# Side-chain recognition between a minibinder and an anti-sigma factor

The target is a transmembrane transcriptional regulator (anti-sigma factor) from Burkholderiales.

Target sequence: MSLARSAAIAHAVYTPEVRHPVEVGAEQETHLVQWLSKRLGTALQPPALSPLGFQLIGGRLLPGDGDGPVAQFMYEDGKGQRLTLYVAKERAGKQETAFRYTQEKDLGDLGVFYWIDGQLGYALSANLPRQELGKIAKAVYAQLDQPR

Starting binder, the first reference: DRERDRRIERRLRRRAELIRRMRRRGEISLSDIAHWALQTFVAEGVDDLGTALRLLRRFARLLEIRDPATVARLEAEFTRHFERKTALRRAAAQ

Predicted starting complex, target first:
Amino acid sequence: MSLARSAAIAHAVYTPEVRHPVEVGAEQETHLVQWLSKRLGTALQPPALSPLGFQLIGGRLLPGDGDGPVAQFMYEDGKGQRLTLYVAKERAGKQETAFRYTQEKDLGDLGVFYWIDGQLGYALSANLPRQELGKIAKAVYAQLDQPR
Amino acid sequence: DRERDRRIERRLRRRAELIRRMRRRGEISLSDIAHWALQTFVAEGVDDLGTALRLLRRFARLLEIRDPATVARLEAEFTRHFERKTALRRAAAQ
């Protein structure tokens, strides 16, 4: 199953949860990041999206499709709109890709921007217009592309 | 308690149609179903395996999973993770 489709399904399953939307909350961000990084075998850092109106509310570990576990970071804006960043290891990950966009019509026209960068695949999902989601995807990519 | 059970029942029903549809397409696995159920039940305070399995069987019925072997596989997947998660919580509470 494709990176975008897997991310979109996870978004649809988990974002309607009101009281317990995440496995580990953002109030424990250090623990969340360490745990997910250990489980994926690579350093992860949730992007800071507050300049775009989205606050990290936390994340969860997902089983994946046999390529190992997956990380999902969940964000929310001031109106309760939810956005997820899905991070998976790519087995054939020798080729980085440009941003790609798809809309998952059977999941409420959910928009997904996705790309591969190094050994990781990323998918950003939200019920937002393509232009708005694209601005967020660019901000995510810029933060993940920065060298130490 | 009754309020907890009502909350869980609402969440099961709200998810059943989506998960049933995606499972029919092969786009959601028993492992995914077990993982969602585990997080949902534990977050609501379910800490007894017997209770958790009763709720899981209700969910399986909502998902129209009727094959006993498939139900057994779902229960086995869930049980493994449930025992691990509750044991870790008990250790941390000491």
């Amino acid at each position: 199953m494709s990176l975008a489709r897997s991310a979109a399904i996870a978004h649809a399953v988990y974002t309607p949860e009101v009281r317990h939307p995440v496995e580990v909350g953002a109030e424990q961000e250090t623990h969340l990041v360490q745990w997910l990084s250990k489980r994926l075998g690579t350093a992860l850092q949730p992007p800071a999206l507050s300049p775009l109106g989205f606050q990290l509310i936390g994340g969860r570990l997902l089983p994946g499709d046999g390529d190992g576990p997956v990380a999902q970071f969940m964000y929310e804006d001031g109106k309760g709109q939810r956005l997820t960043l899905y991070v998976a290891k790519e087995r054939a990950g020798k080729q980085e890709t440009a941003f790609r966009y798809t809309q998952e019509k059977d999941l409420g026209d959910l928009g997904v921007f996705y790309w591969i960068d190094g050994q990781l695949g990323y998918a950003l999902s939200a019920n937002l217009p393509r232009q708005e989601l694209g601005k967020i995807a660019k901000a995510v990519y810029a933060q993940l592309d920065q060298p130490r | 308690d009754r309020e907890r059970d009502r909350r869980i029942e609402r969440r099961l029903r709200r998810r059943a149609e989506l998960i049933r549809r995606m499972r029919r397409r092969g786009e959601i696995s028993l492992s995914d179903i077990a993982h969602w159920a585990l997080q949902t039940f534990v977050a609501e305070g379910v800490d007894d395996l017997g209770t958790a399995l009763r709720l899981l069987r209700r969910f399986a019925r909502l998902l129209e999973i009727r094959d006993p072997a498939t139900v057994a596989r779902l229960e086995a997947e869930f049980t493994r993770h449930f025992e691990r998660k509750t044991a870790l919580r008990r250790a941390a509470a000491q």

All structures and binding effects described here are computed, and none is measured.

## 1. W36F

The W36F mutant is predicted to bind more tightly and becomes the reference. In binder helix 2, tryptophan rests against target V13 and Y14 and hydrogen-bonds to target E17. Phenylalanine gives up that bond but keeps the packing, while binder R21 gains a hydrogen bond to the backbone of target D106. The site seems to suit a compact aromatic ring, with no need for the indole's donor group.

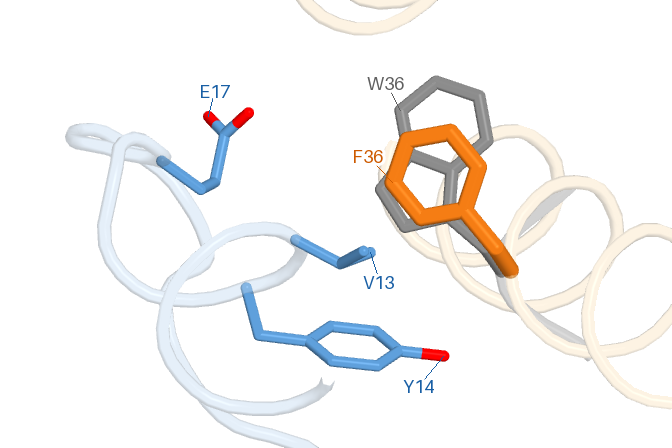
W36F, with the old side chain in gray, the new one in orange, and target V13, Y14 and E17 in blue. The close-ups each come from a single predicted structure, whose polar contacts are dashed; only those that persist from model to model count as bonds in the text.

## 2. Q39K

Q39K ranks far worse than the reference and is set aside. The glutamine, in helix 2, hydrogen-bonds to target E23 and R60; with lysine, the binder cannot be placed reliably on the target. An amide both donates and accepts hydrogen bonds, so it can serve neighbors of opposite charge. Lysine only donates, and its charge probably repels R60.

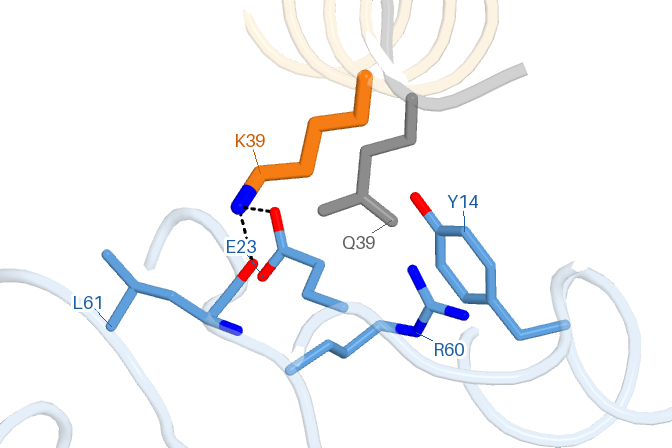
Q39K beside target Y14, E23, R60 and L61.

## 3. R15L

With R15L, predicted binding is much weaker, and the reference stands. From helix 1, arginine hydrogen-bonds to the backbone of target V13, lies against P16 and forms a salt bridge with E17. The mutant yields no dependable model of the complex. Leucine can supply neither polar interaction, which may account for the loss.

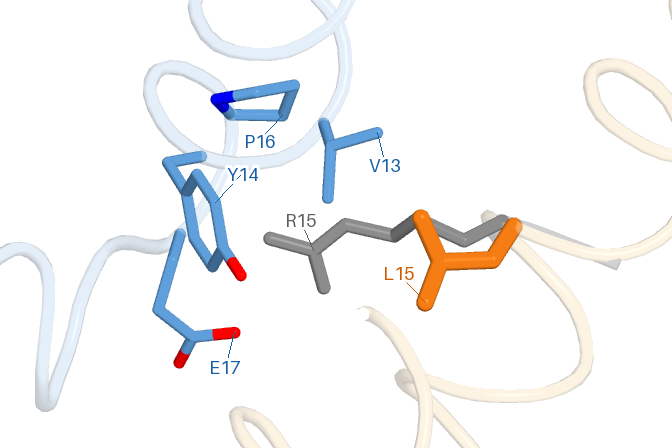
R15L with target V13, Y14, P16 and E17.

## 4. E27W

The E27W mutant ranks much worse and is not kept. This binder loop glutamate sits against target M1, R5 and I9 and forms a salt bridge with R5. Tryptophan touches the same residues but carries no charge. Added bulk is apparently a poor substitute for the ion pair.

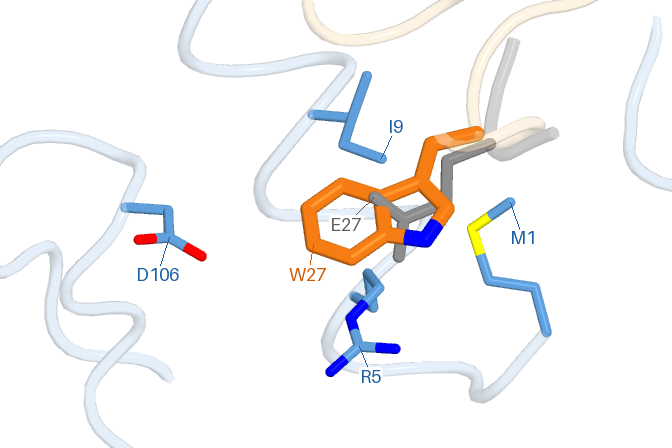
E27W among target M1, R5, I9 and D106.

## 5. R15W

R15W is predicted to bind far more weakly, so arginine stays. Its contacts with target V13, P16 and E17 give way to a complex with no well-defined arrangement. Tryptophan is large and can donate a hydrogen bond, but it is rigid and neutral, which suggests that size and a donor are not enough here.

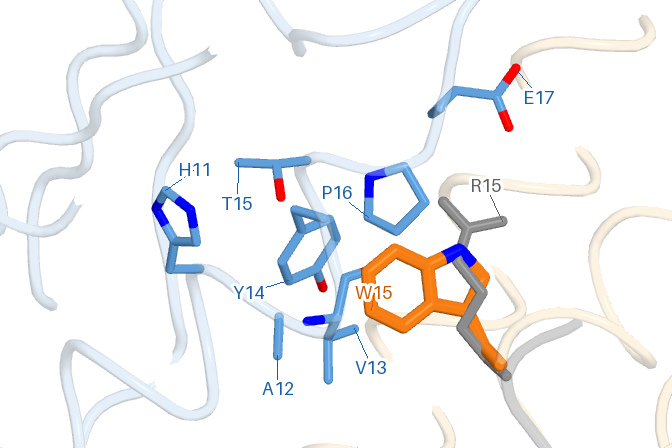
R15W laid onto the reference pose, with target residues H11 through E17.

## 6. M22L

M22L ranks far better and joins W36F in the new reference. Both methionine and leucine, in helix 1, lean on target I9, so the contacts alone do not explain the gain. One possibility is that the branched, less flexible leucine fits this nonpolar surface more closely and loses less freedom on binding.

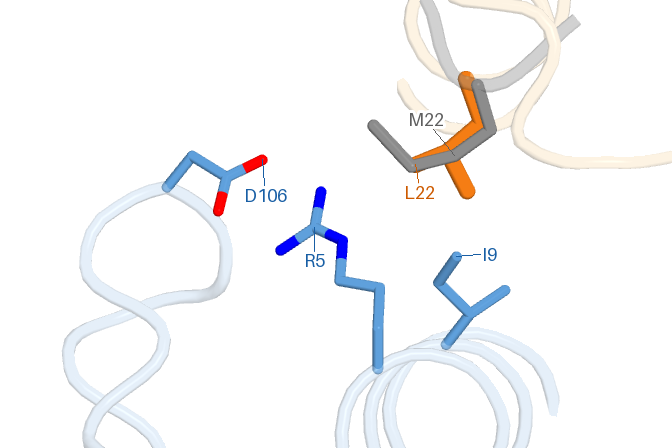
M22L near target R5, I9 and D106.

## 7. E27D

E27D leaves the ranking essentially unchanged, and the reference keeps glutamate. The shorter aspartate no longer reaches target M1, but preserves the salt bridge to R5 and the contact with I9. Either acid lies near the like charge of target D106. Read with E27W, this implies that negative charge matters more at this position than reach.

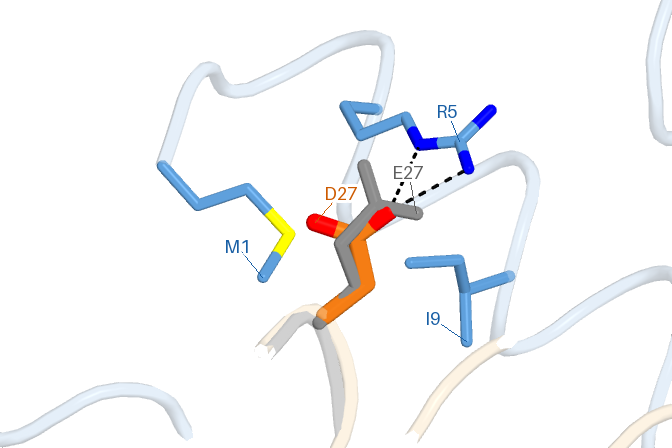
E27D with target M1, R5 and I9.

## 8. L22A

The L22A mutant is expected to bind much more weakly, and leucine is retained. Alanine only grazes target I9, and the binder shifts. Binder R11 stops packing against target E17, binder R21 loses its bond to the target D106 backbone, and binder E27 moves away from D106. A side chain long enough to meet I9 appears to hold the surrounding interface in register.

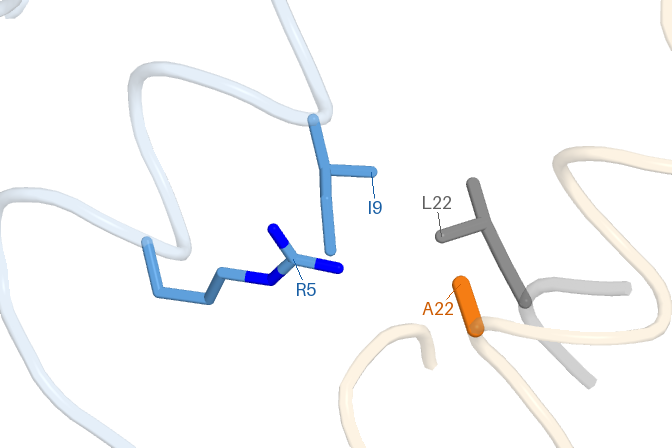
L22A next to target R5 and I9.

## 9. L88E

Predicted binding is tighter with L88E, which is carried into the reference. Leucine, in helix 4, makes only glancing contact with target R39, whereas glutamate forms a salt bridge with it. The new carboxylate also comes near target E23, but the attraction to R39 seems to outweigh that repulsion.

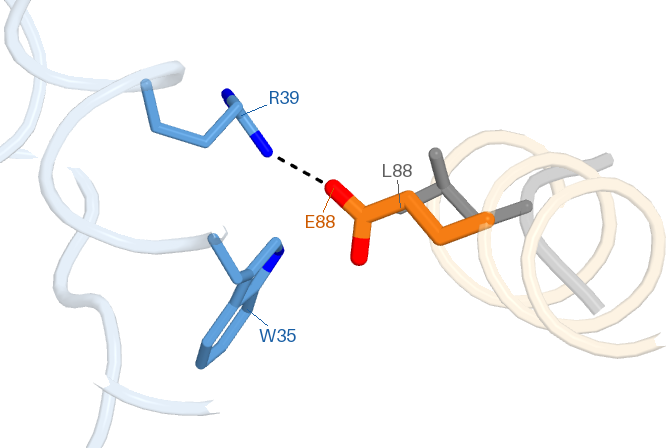
L88E alongside target W35 and R39.

## 10. R15Y

R15Y ranks far worse and is dropped. Tyrosine lies against target V13 and P16, but lacks arginine's hydrogen bond to the V13 backbone and its salt bridge to E17. Binder L18 also loses its hold on target A12 and V13. Binder H35 gains a hydrogen bond to target Y14, and binder Q39 settles against the same residue, but these additions apparently do not compensate.

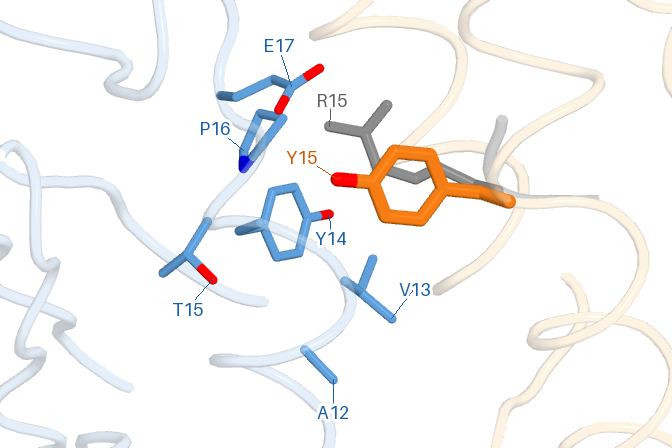
R15Y with target residues A12 through E17.

## 11. R84D

The R84D mutant is predicted to bind about as tightly as the reference and is not adopted. The arginine, in helix 4, puts a positive charge near target R39. Aspartate removes that pairing but finds no lasting partner on the target. The original repulsion may be mild, perhaps because solvent screens it.

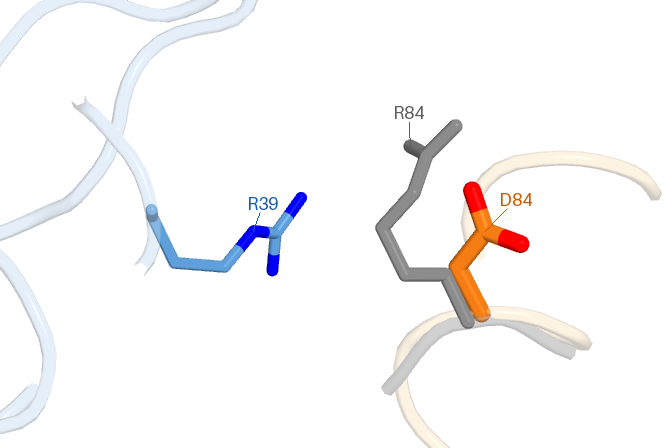
R84D and target R39.

## 12. E44R

E44R ranks about level with the reference, which remains as it is. The helix 2 glutamate forms a salt bridge with target R19. Arginine pairs instead with target E17 and rests on H20, while binder R15 adds packing against target V13. With both charges available nearby, the reversal plausibly trades one ion pair for another of similar value.

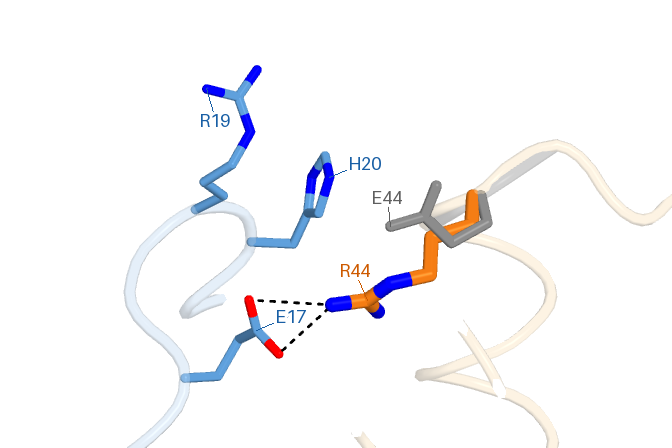
E44R among target E17, R19 and H20.

## 13. R15A

For R15A, computed binding is far weaker, and the mutation is discarded. A methyl group cannot reproduce arginine's links to target V13, P16 and E17, and no trustworthy bound arrangement emerges. Because a small residue fares poorly too, crowding is unlikely to be the whole explanation for the aromatic mutants.

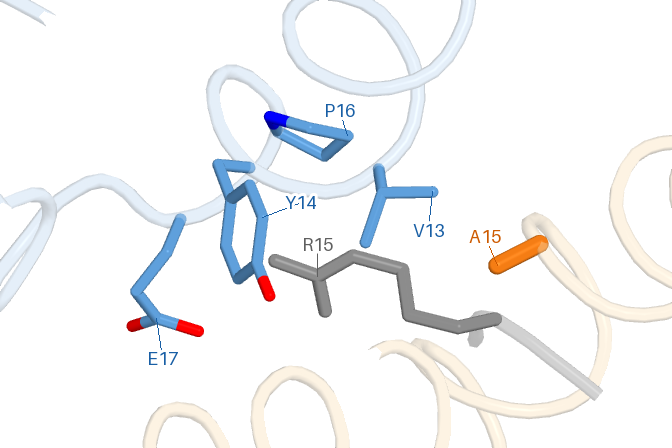
R15A beside target V13, Y14, P16 and E17.

## 14. R15E

The R15E mutant ranks much worse, leaving the reference intact. The binder's position on the target becomes uncertain. Glutamate cannot donate a hydrogen bond to the target V13 backbone and would face target E17 with a like charge. Every replacement tried here lacks the positive guanidinium group, the likely reason that all fall short.

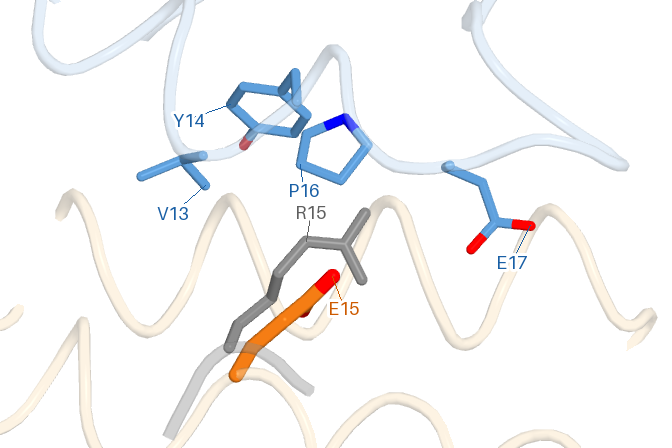
R15E laid onto the reference pose, with target V13, Y14, P16 and E17.

## 15. R25Q

R25Q makes no clear difference to predicted binding and is not carried forward. In helix 1, arginine forms a salt bridge with target D106 but also sits near the positive target R5; glutamine scarcely reaches either. Binder R21 takes up the same attraction and repulsion, which may explain the even result. Binder R11 also comes near the like charge of target R19.

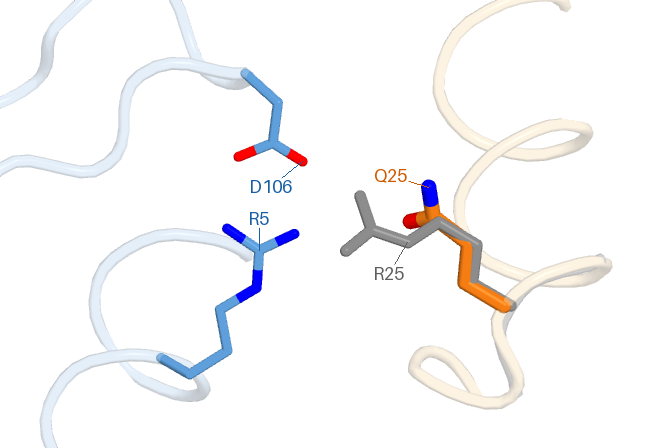
R25Q with target R5 and D106.

## The best-ranked design

The final reference carries W36F+M22L+L88E. It ranks far better than the starting binder, and its interface is predicted with confidence.

Final sequence: DRERDRRIERRLRRRAELIRRLRRRGEISLSDIAHFALQTFVAEGVDDLGTALRLLRRFARLLEIRDPATVARLEAEFTRHFERKTAERRAAAQ

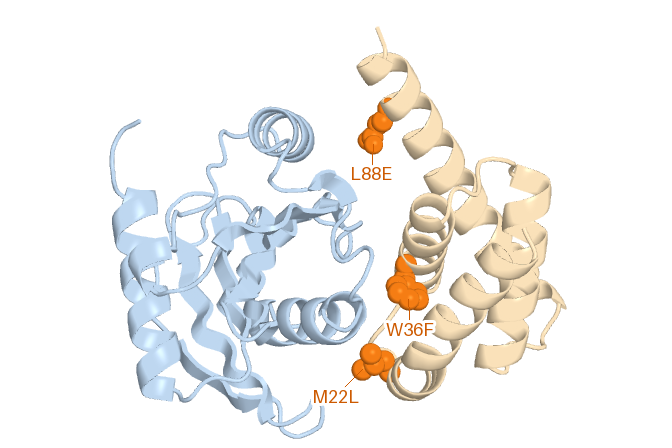
The final complex, with the target in pale blue, the binder in pale orange, and side chains that differ from the start as orange spheres.

## What this target wants from a binder

The predictions favor specific polar groups at binder positions 15, 39 and 27. Arginine at 15 engages the target V13 backbone, P16 and E17 together; alanine, leucine, tyrosine, tryptophan and glutamate all rank far worse. Glutamine at 39 bridges target E23 and R60, where lysine is best avoided. Position 27 favors an acid of either length facing target R5, and disfavors tryptophan.

On the nonpolar surface, the models prefer leucine at binder position 22, against target I9, well above methionine or alanine. They also prefer phenylalanine to tryptophan at 36, against target V13 and Y14.

Among the other charged sites, glutamate at binder position 88 is favored opposite target R39, while positions 25, 44 and 84 each tolerate the one change tried. The predictions thus favor adjusting charge at these sites while preserving the polar groups at 15, 27 and 39 and the packing at 22 and 36.